Biochemist: A phenylalanine on a strand, beside a proline-rich loop, marks this site on phosphoribosyl-dephospho-CoA transferase from Streptosporangiaceae.

The target sequence is: MAVTMAVTMAVTMKATTRPHDLLRLTGSAALGTVLTTVLPHWARASLTACPWVVVRRAPHPPGLIPVGVRGPGRSRRHAMFVPAGSVVLRVSPEELAGRRPRLSRLAATVSAVAVRLADEMGGEAVWGPVGSVGFELATGHPATHPESDLDLLIRAPHRIEPATAARLAAALTALPSVVDCQLETPCGGISLNEWAGGRRPVMARTCDGPELVDDPWARG

The 65-residue minibinder starts as: SKIDTAIVLLFQGRDKQTKEAARFLKRESPDKEYIKELARWRLKYFADKMSPELKEFLREVLEEN

In silico complex, binder last:
Amino acid sequence: MAVTMAVTMAVTMKATTRPHDLLRLTGSAALGTVLTTVLPHWARASLTACPWVVVRRAPHPPGLIPVGVRGPGRSRRHAMFVPAGSVVLRVSPEELAGRRPRLSRLAATVSAVAVRLADEMGGEAVWGPVGSVGFELATGHPATHPESDLDLLIRAPHRIEPATAARLAAALTALPSVVDCQLETPCGGISLNEWAGGRRPVMARTCDGPELVDDPWARG
Amino acid sequence: SKIDTAIVLLFQGRDKQTKEAARFLKRESPDKEYIKELARWRLKYFADKMSPELKEFLREVLEEN
């Protein structure tokens, strides 16, 4: 049984860019003047070494994409906008689900996640690594270390029953790495653990900021 | 891309750069309605770090025919 649920990325730039997508930007010459004048030195250095940014969940004007520049090391981030025309490649988290992390513990964890999602949600589940694991898998640039967690995104356009969420959350606690799982719902990103825990309302991360919602799937 | 650069600077430049970018876009953009939409966005969603001078300029852009 193939466990790879990599959704074929839309081949055109017409596809909607979504939070957690990884974008490779055009060569630095077109952005060089802007980068020199608006970015911290470390962010400019990061883009020079690795011209990839992560799509953020944020309000944005038409034609601009809200992104974050990852810093060297642990948790430095710089928020900015890039013109949609500066993007030369888009990689979704789903495309990364079949790639093997460099560190064996993370690789074992990703493999186990694939099995557990198939068990609980069926073979058509759409998911992928995000955060440091996703960045490293997409770019080839080192971003993980021996203590890295696995940040995980599940596309959840349809309601996940709380009992299913509870079984999945429990299964994820048994894995070799700590797994931080987010569900992408019509109302925004929510924590799997929060939804599984049964308390309402839950916090949804929307493009307009955090909102408390009773049902993340009520919007449509 | 001087237009693309100016659009980025409109939202993320320092005060002087942002004013210069706004003037450039008003003068050089072929799509005047798009520039008005960007001005509405800058005034509405990112106003907390905007100089009074830039704010006034953007309002003038919105009022021009």

Structural biologist: Every structure here is predicted, and every verdict on binding is inferred from those predictions, with nothing measured.

Biochemist: In binder helix 3, Y34 touches target P62 and hydrogen-bonds to its backbone, while W41 covers the target's P59–P62 loop. What do Y34T and W41F do?

Structural biologist: The calculation disfavors them and finds no reliable placement for the binder. Both side chains shrink, so either could be responsible.

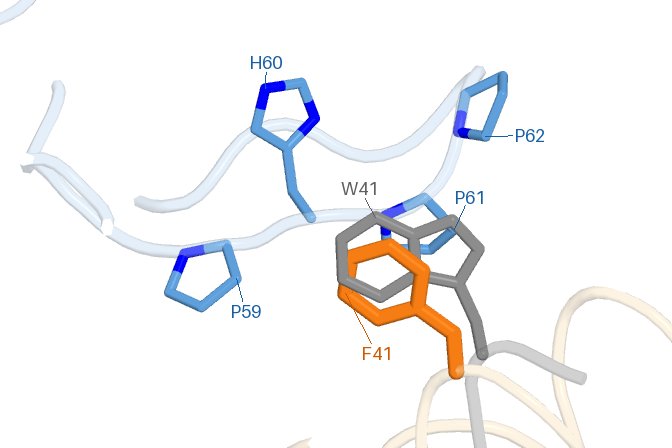
W41F beside target P59–P62, with the old side chain gray, the new one orange and target residues blue. The close-ups each come from a single predicted structure, whose polar contacts are dashed; only those that persist from model to model count as bonds in the text.

Biochemist: And F11M with L38F? F11, in binder helix 1, meets target P61, L64 and F81; L38, in helix 3, grazes P61 and P62.

Structural biologist: This mutant is less likely to bind, by the model. Its placement is uncertain, leaving no contacts to explain why.

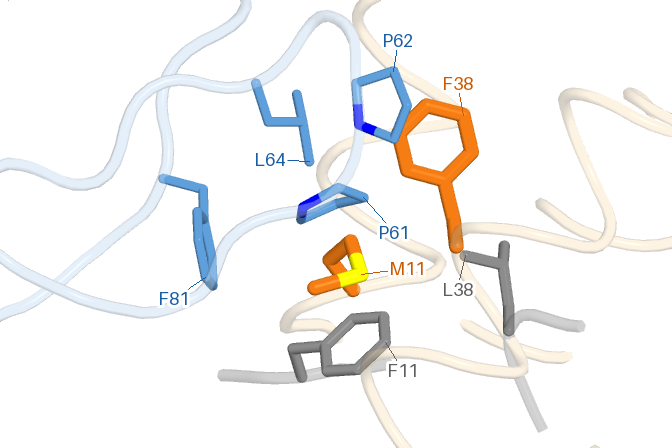
F11M and L38F near target P61, P62, L64 and F81.

Biochemist: What about Y34S alone, replacing the tyrosine on target P62?

Structural biologist: It is disfavored, with no dependable pose. Serine is probably too short to cover the proline or reach its backbone.

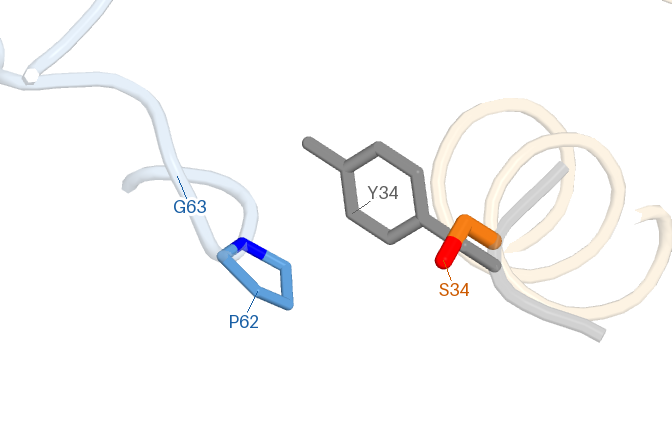
Y34S overlaid on the starting pose, near target P62 and G63.

Biochemist: And W41F alone, against the target's P59–P62 loop?

Structural biologist: The calculation favors it, making it the incumbent, the design that later substitutions build on. F41 keeps target P59, H60 and P61 but leaves P62, and binder Y45 gains P59. The smaller ring may seat the helix better.

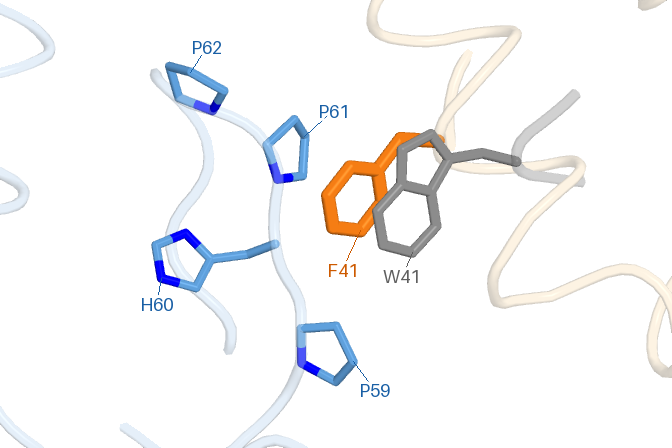
W41F against target P59–P62.

Biochemist: Binder loop residue Q12 touches target F81 and hydrogen-bonds to its backbone; Y45, in helix 3, rests on P59. How do Q12M and Y45H fare?

Structural biologist: Binding is less likely, by the model. H45 keeps target P59, while M12 touches V38, M80 and F81 without the hydrogen bond. That loss may matter, but neither substitution is isolated.

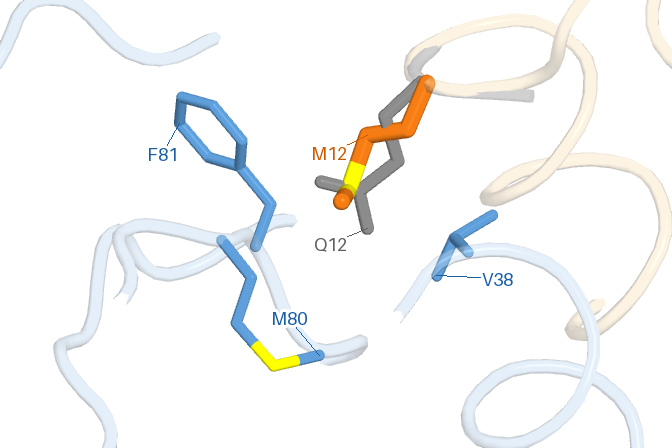
Q12M beside target V38, M80 and F81.

Biochemist: What of G13L and F41Q? The binder's loop glycine has no lasting target contact, while F41 lies on P59, H60 and P61.

Structural biologist: They are strongly disfavored, and the pose is unresolved. Glutamine may suit the prolines poorly, or leucine may strain the binder's loop.

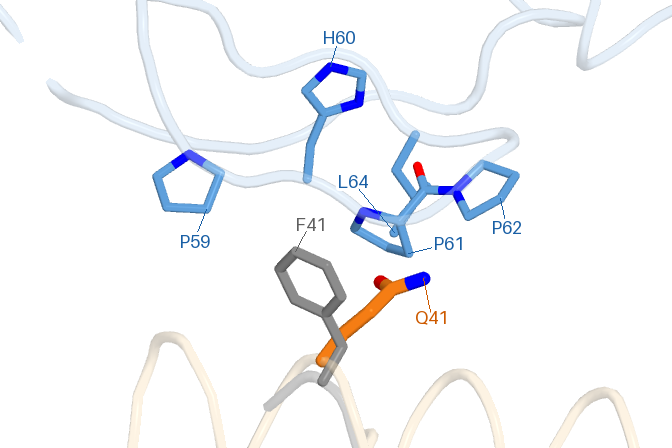
F41Q overlaid on the incumbent's pose, near target P59–P62 and L64.

Biochemist: Suppose F41G removes that ring, while D4E lengthens the helix 1 residue touching target P83?

Structural biologist: The model rates binding less likely. E4 still reaches P83, but G41 makes no persistent contact, suggesting that the missing ring matters.

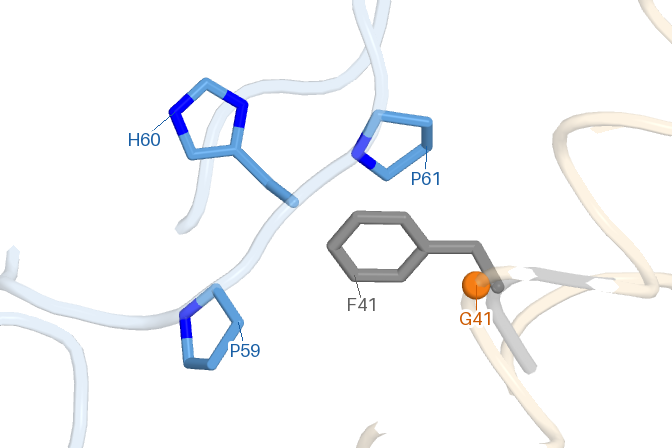
F41G opposite target P59, H60 and P61.

Biochemist: And F41V at that loop contact, with E37Y, where binder helix 3 meets target P62?

Structural biologist: The calculation heavily disfavors the pair and cannot place it reliably. Valine's short reach or tyrosine's bulk could be at fault.

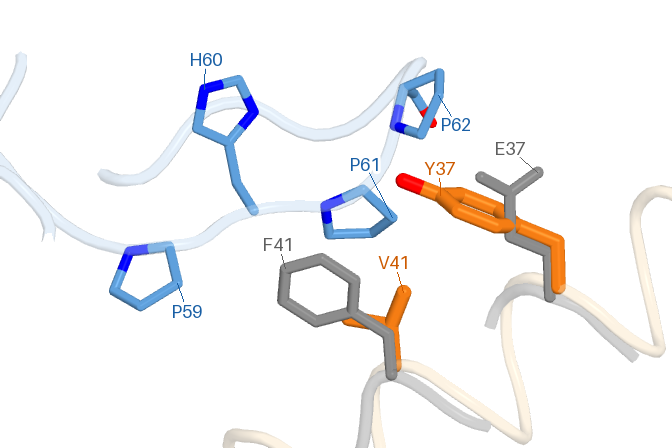
E37Y and F41V overlaid on the incumbent's pose, beside target P59–P62.

Biochemist: Binder T5, in helix 1, touches target V34; loop residue R14 has no regular target partner. What happens with T5A and R14D?

Structural biologist: This mutant is more likely to bind, by the model, and becomes the incumbent. A5 keeps V34 and D14 stays unengaged, so contacts don't explain it. Alanine's helix preference or the charge reversal might help.

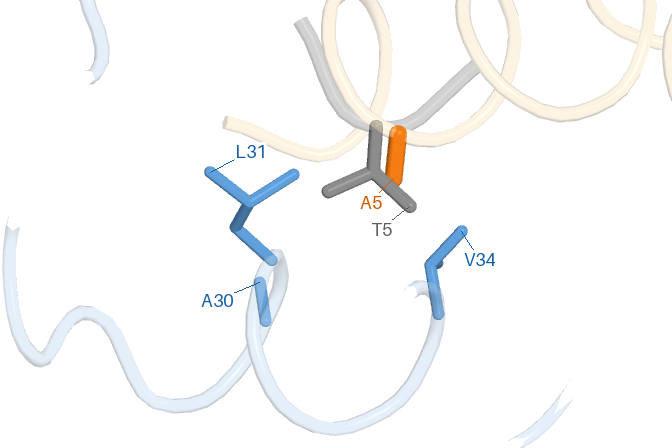
T5A near target A30, L31 and V34.

Biochemist: How about I35V and Y45H in helix 3? Of the two, only Y45 consistently touches the target, at P59.

Structural biologist: The prediction is essentially unchanged, so the incumbent stays. V35 remains outside the interface, and histidine's ring appears adequate against P59.

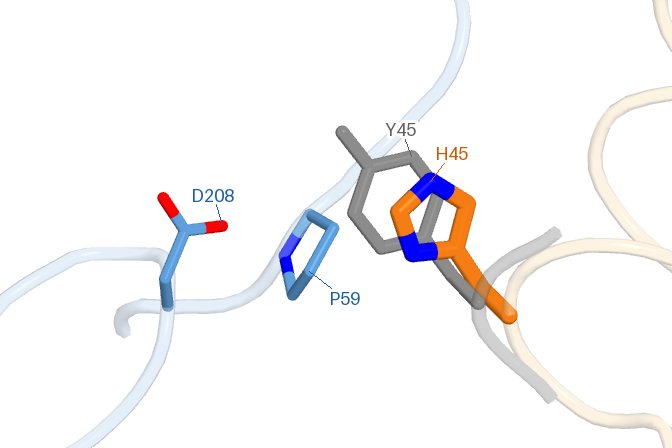
Y45H near target P59 and D208.

Biochemist: What if Q12L replaces the glutamine bonded to target F81, and F41H the ring on P59–P61?

Structural biologist: Binding becomes far less likely, by the model. L12 only brushes target V38, M80 and F81, and H41 keeps H60 and P61 but loses P59. Losing both the hydrogen bond and some packing plausibly adds up.

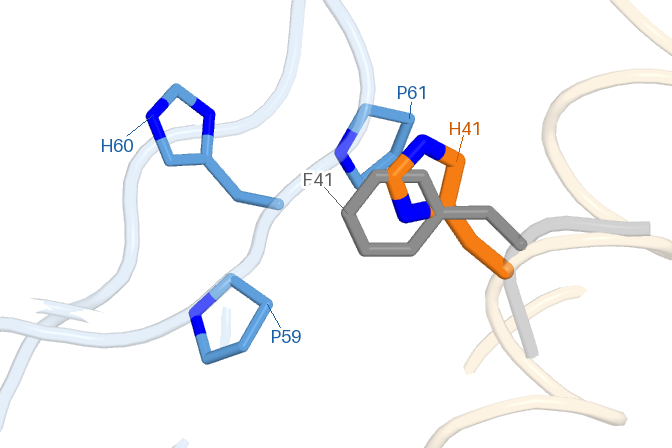
F41H beside target P59, H60 and P61.

Biochemist: And F11K with F41Q? Binder F11 contacts target P61, L64 and F81, and F41 covers P59–P61.

Structural biologist: That mutant is sharply disfavored, with no trustworthy pose. Charged and polar ends probably match this largely nonpolar patch badly.

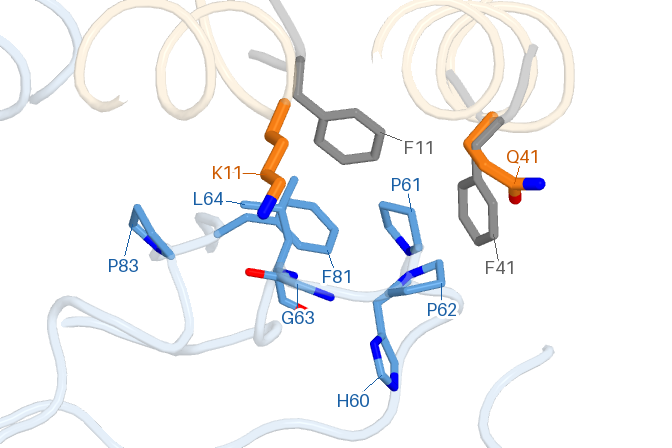
F11K and F41Q overlaid on the incumbent's pose, near target H60–L64, F81 and P83.

Biochemist: What about F11I at that same patch, with R27K, at a helix 2 position lacking stable target contact?

Structural biologist: The calculation favors them, and both join the incumbent. I11 keeps target L64 and F81 but gives up P61, while binder F41 gains F81. Isoleucine may make room for that ring, though R27K could contribute.

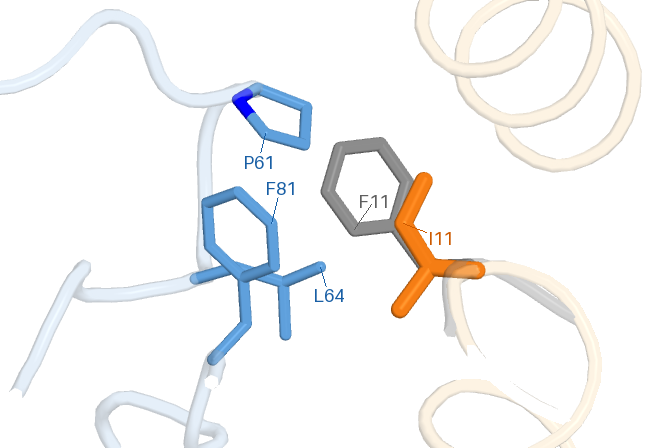
F11I beside target P61, L64 and F81.

Biochemist: Binder I11 sits on target L64 and F81; Q12 now touches V38 and still bonds to F81's backbone. What follows from I11W and Q12M?

Structural biologist: The mutant is much less likely to bind, by the model, and its position is unclear. Tryptophan may crowd the patch while methionine forfeits the hydrogen bond.

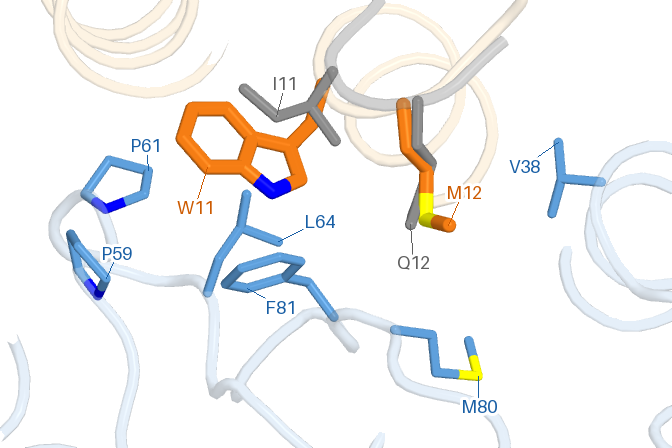
I11W and Q12M among target V38, P59, P61, L64, M80 and F81.

Biochemist: And K26L, where binder helix 2 makes no sustained target contact?

Structural biologist: It is neither favored nor disfavored, and isn't kept. Leucine doesn't engage the target either, which probably explains the tie.

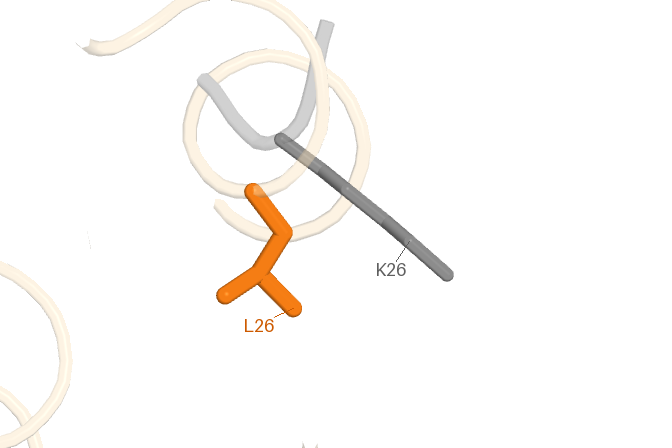
K26L, with no target residue near enough to draw.

Biochemist: Binder I7, in helix 1, leans on target L64, and Y34 bonds to P62. How do I7F and Y34M compare?

Structural biologist: The calculation disfavors them. F7 only skims L64, M34 touches P62 without the hydrogen bond, and binder V8 loses target L35. Those losses apparently outweigh new contacts from binder Q12 to target M80 and binder L38 to L64.

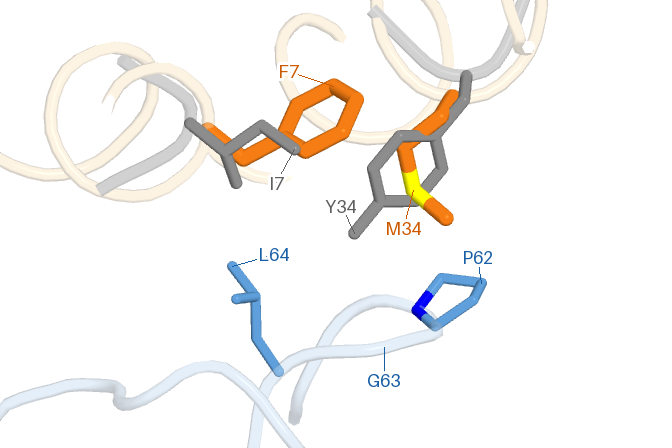
Y34M and I7F near target P62, G63 and L64.

Biochemist: With binder F41 now on target P59, H60, P61 and F81, what does F41W do?

Structural biologist: It makes binding less likely, by the model. W41 keeps those partners and binder I11 gains target P61, but binder V8 loses target L35. The larger ring may shift how the binder sits.

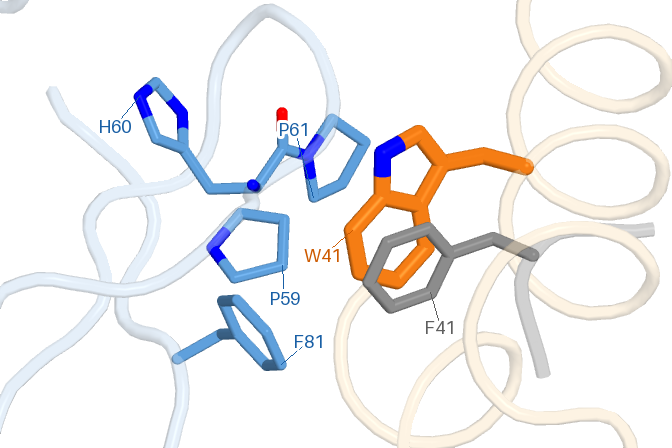
F41W against target P59, H60, P61 and F81.

Biochemist: And Q12M with E63A? Binder Q12 meets target V38 and F81's backbone; E63, in helix 4, lies outside the interface.

Structural biologist: The calculation comes out about level, so the incumbent stands. M12 lies against target V38, M80 and F81, and A63 stays unengaged. Binder A5 gains target A30 and binder Q17 hydrogen-bonds to target T37, perhaps offsetting the lost F81 hydrogen bond and binder V8's lost contact with L35.

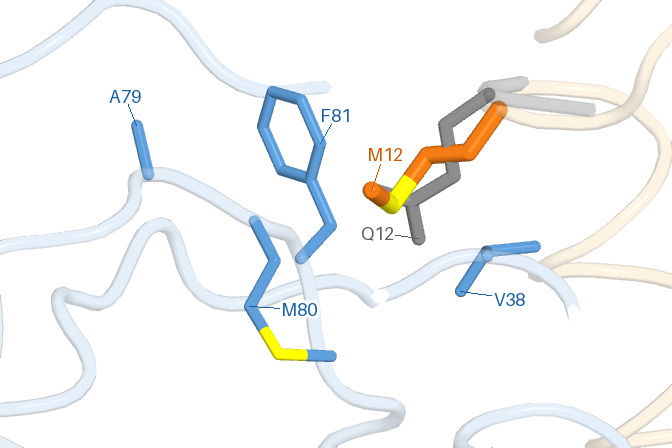
Q12M near target V38, A79, M80 and F81.

Biochemist: Which design is best overall?

Structural biologist: The one carrying T5A, F11I, R14D, R27K and W41F, which is far more likely to bind than the start, by the model, and has a confidently predicted interface.

Its sequence is: SKIDAAIVLLIQGDDKQTKEAARFLKKESPDKEYIKELARFRLKYFADKMSPELKEFLREVLEEN

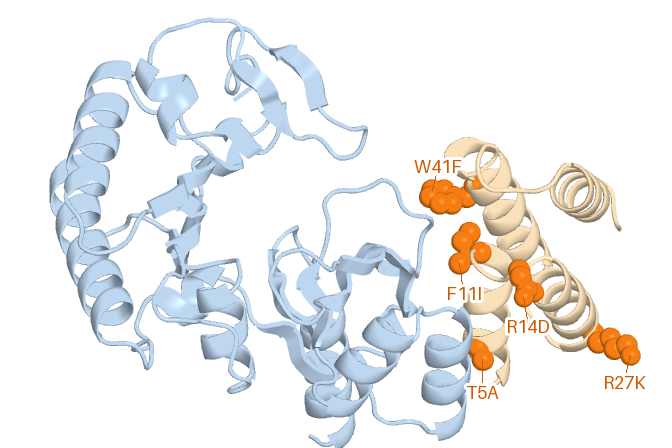
The final complex, with the target pale blue, the binder pale orange and substituted side chains as orange spheres.

Biochemist: What does this target want from a binder?

Structural biologist: The predictions favor compact nonpolar side chains on helix 1, where binder A5, I7, V8, L9 and I11 together cover target V34, L35, L64, F81 and P83. On helix 3, they favor rings against the proline-rich loop: phenylalanine over tryptophan at 41, and tyrosine at 34, bonding to target P62's backbone. Binder E37, L38, Y45 and F46 extend that surface, and histidine appears tolerable at 45. Binder Q12 bonds to target F81's backbone, although methionine ties in one pairing.

They argue against shortening binder Y34, against small or polar residues at 41, and against lysine or tryptophan at 11, though the latter two warnings rest on paired substitutions.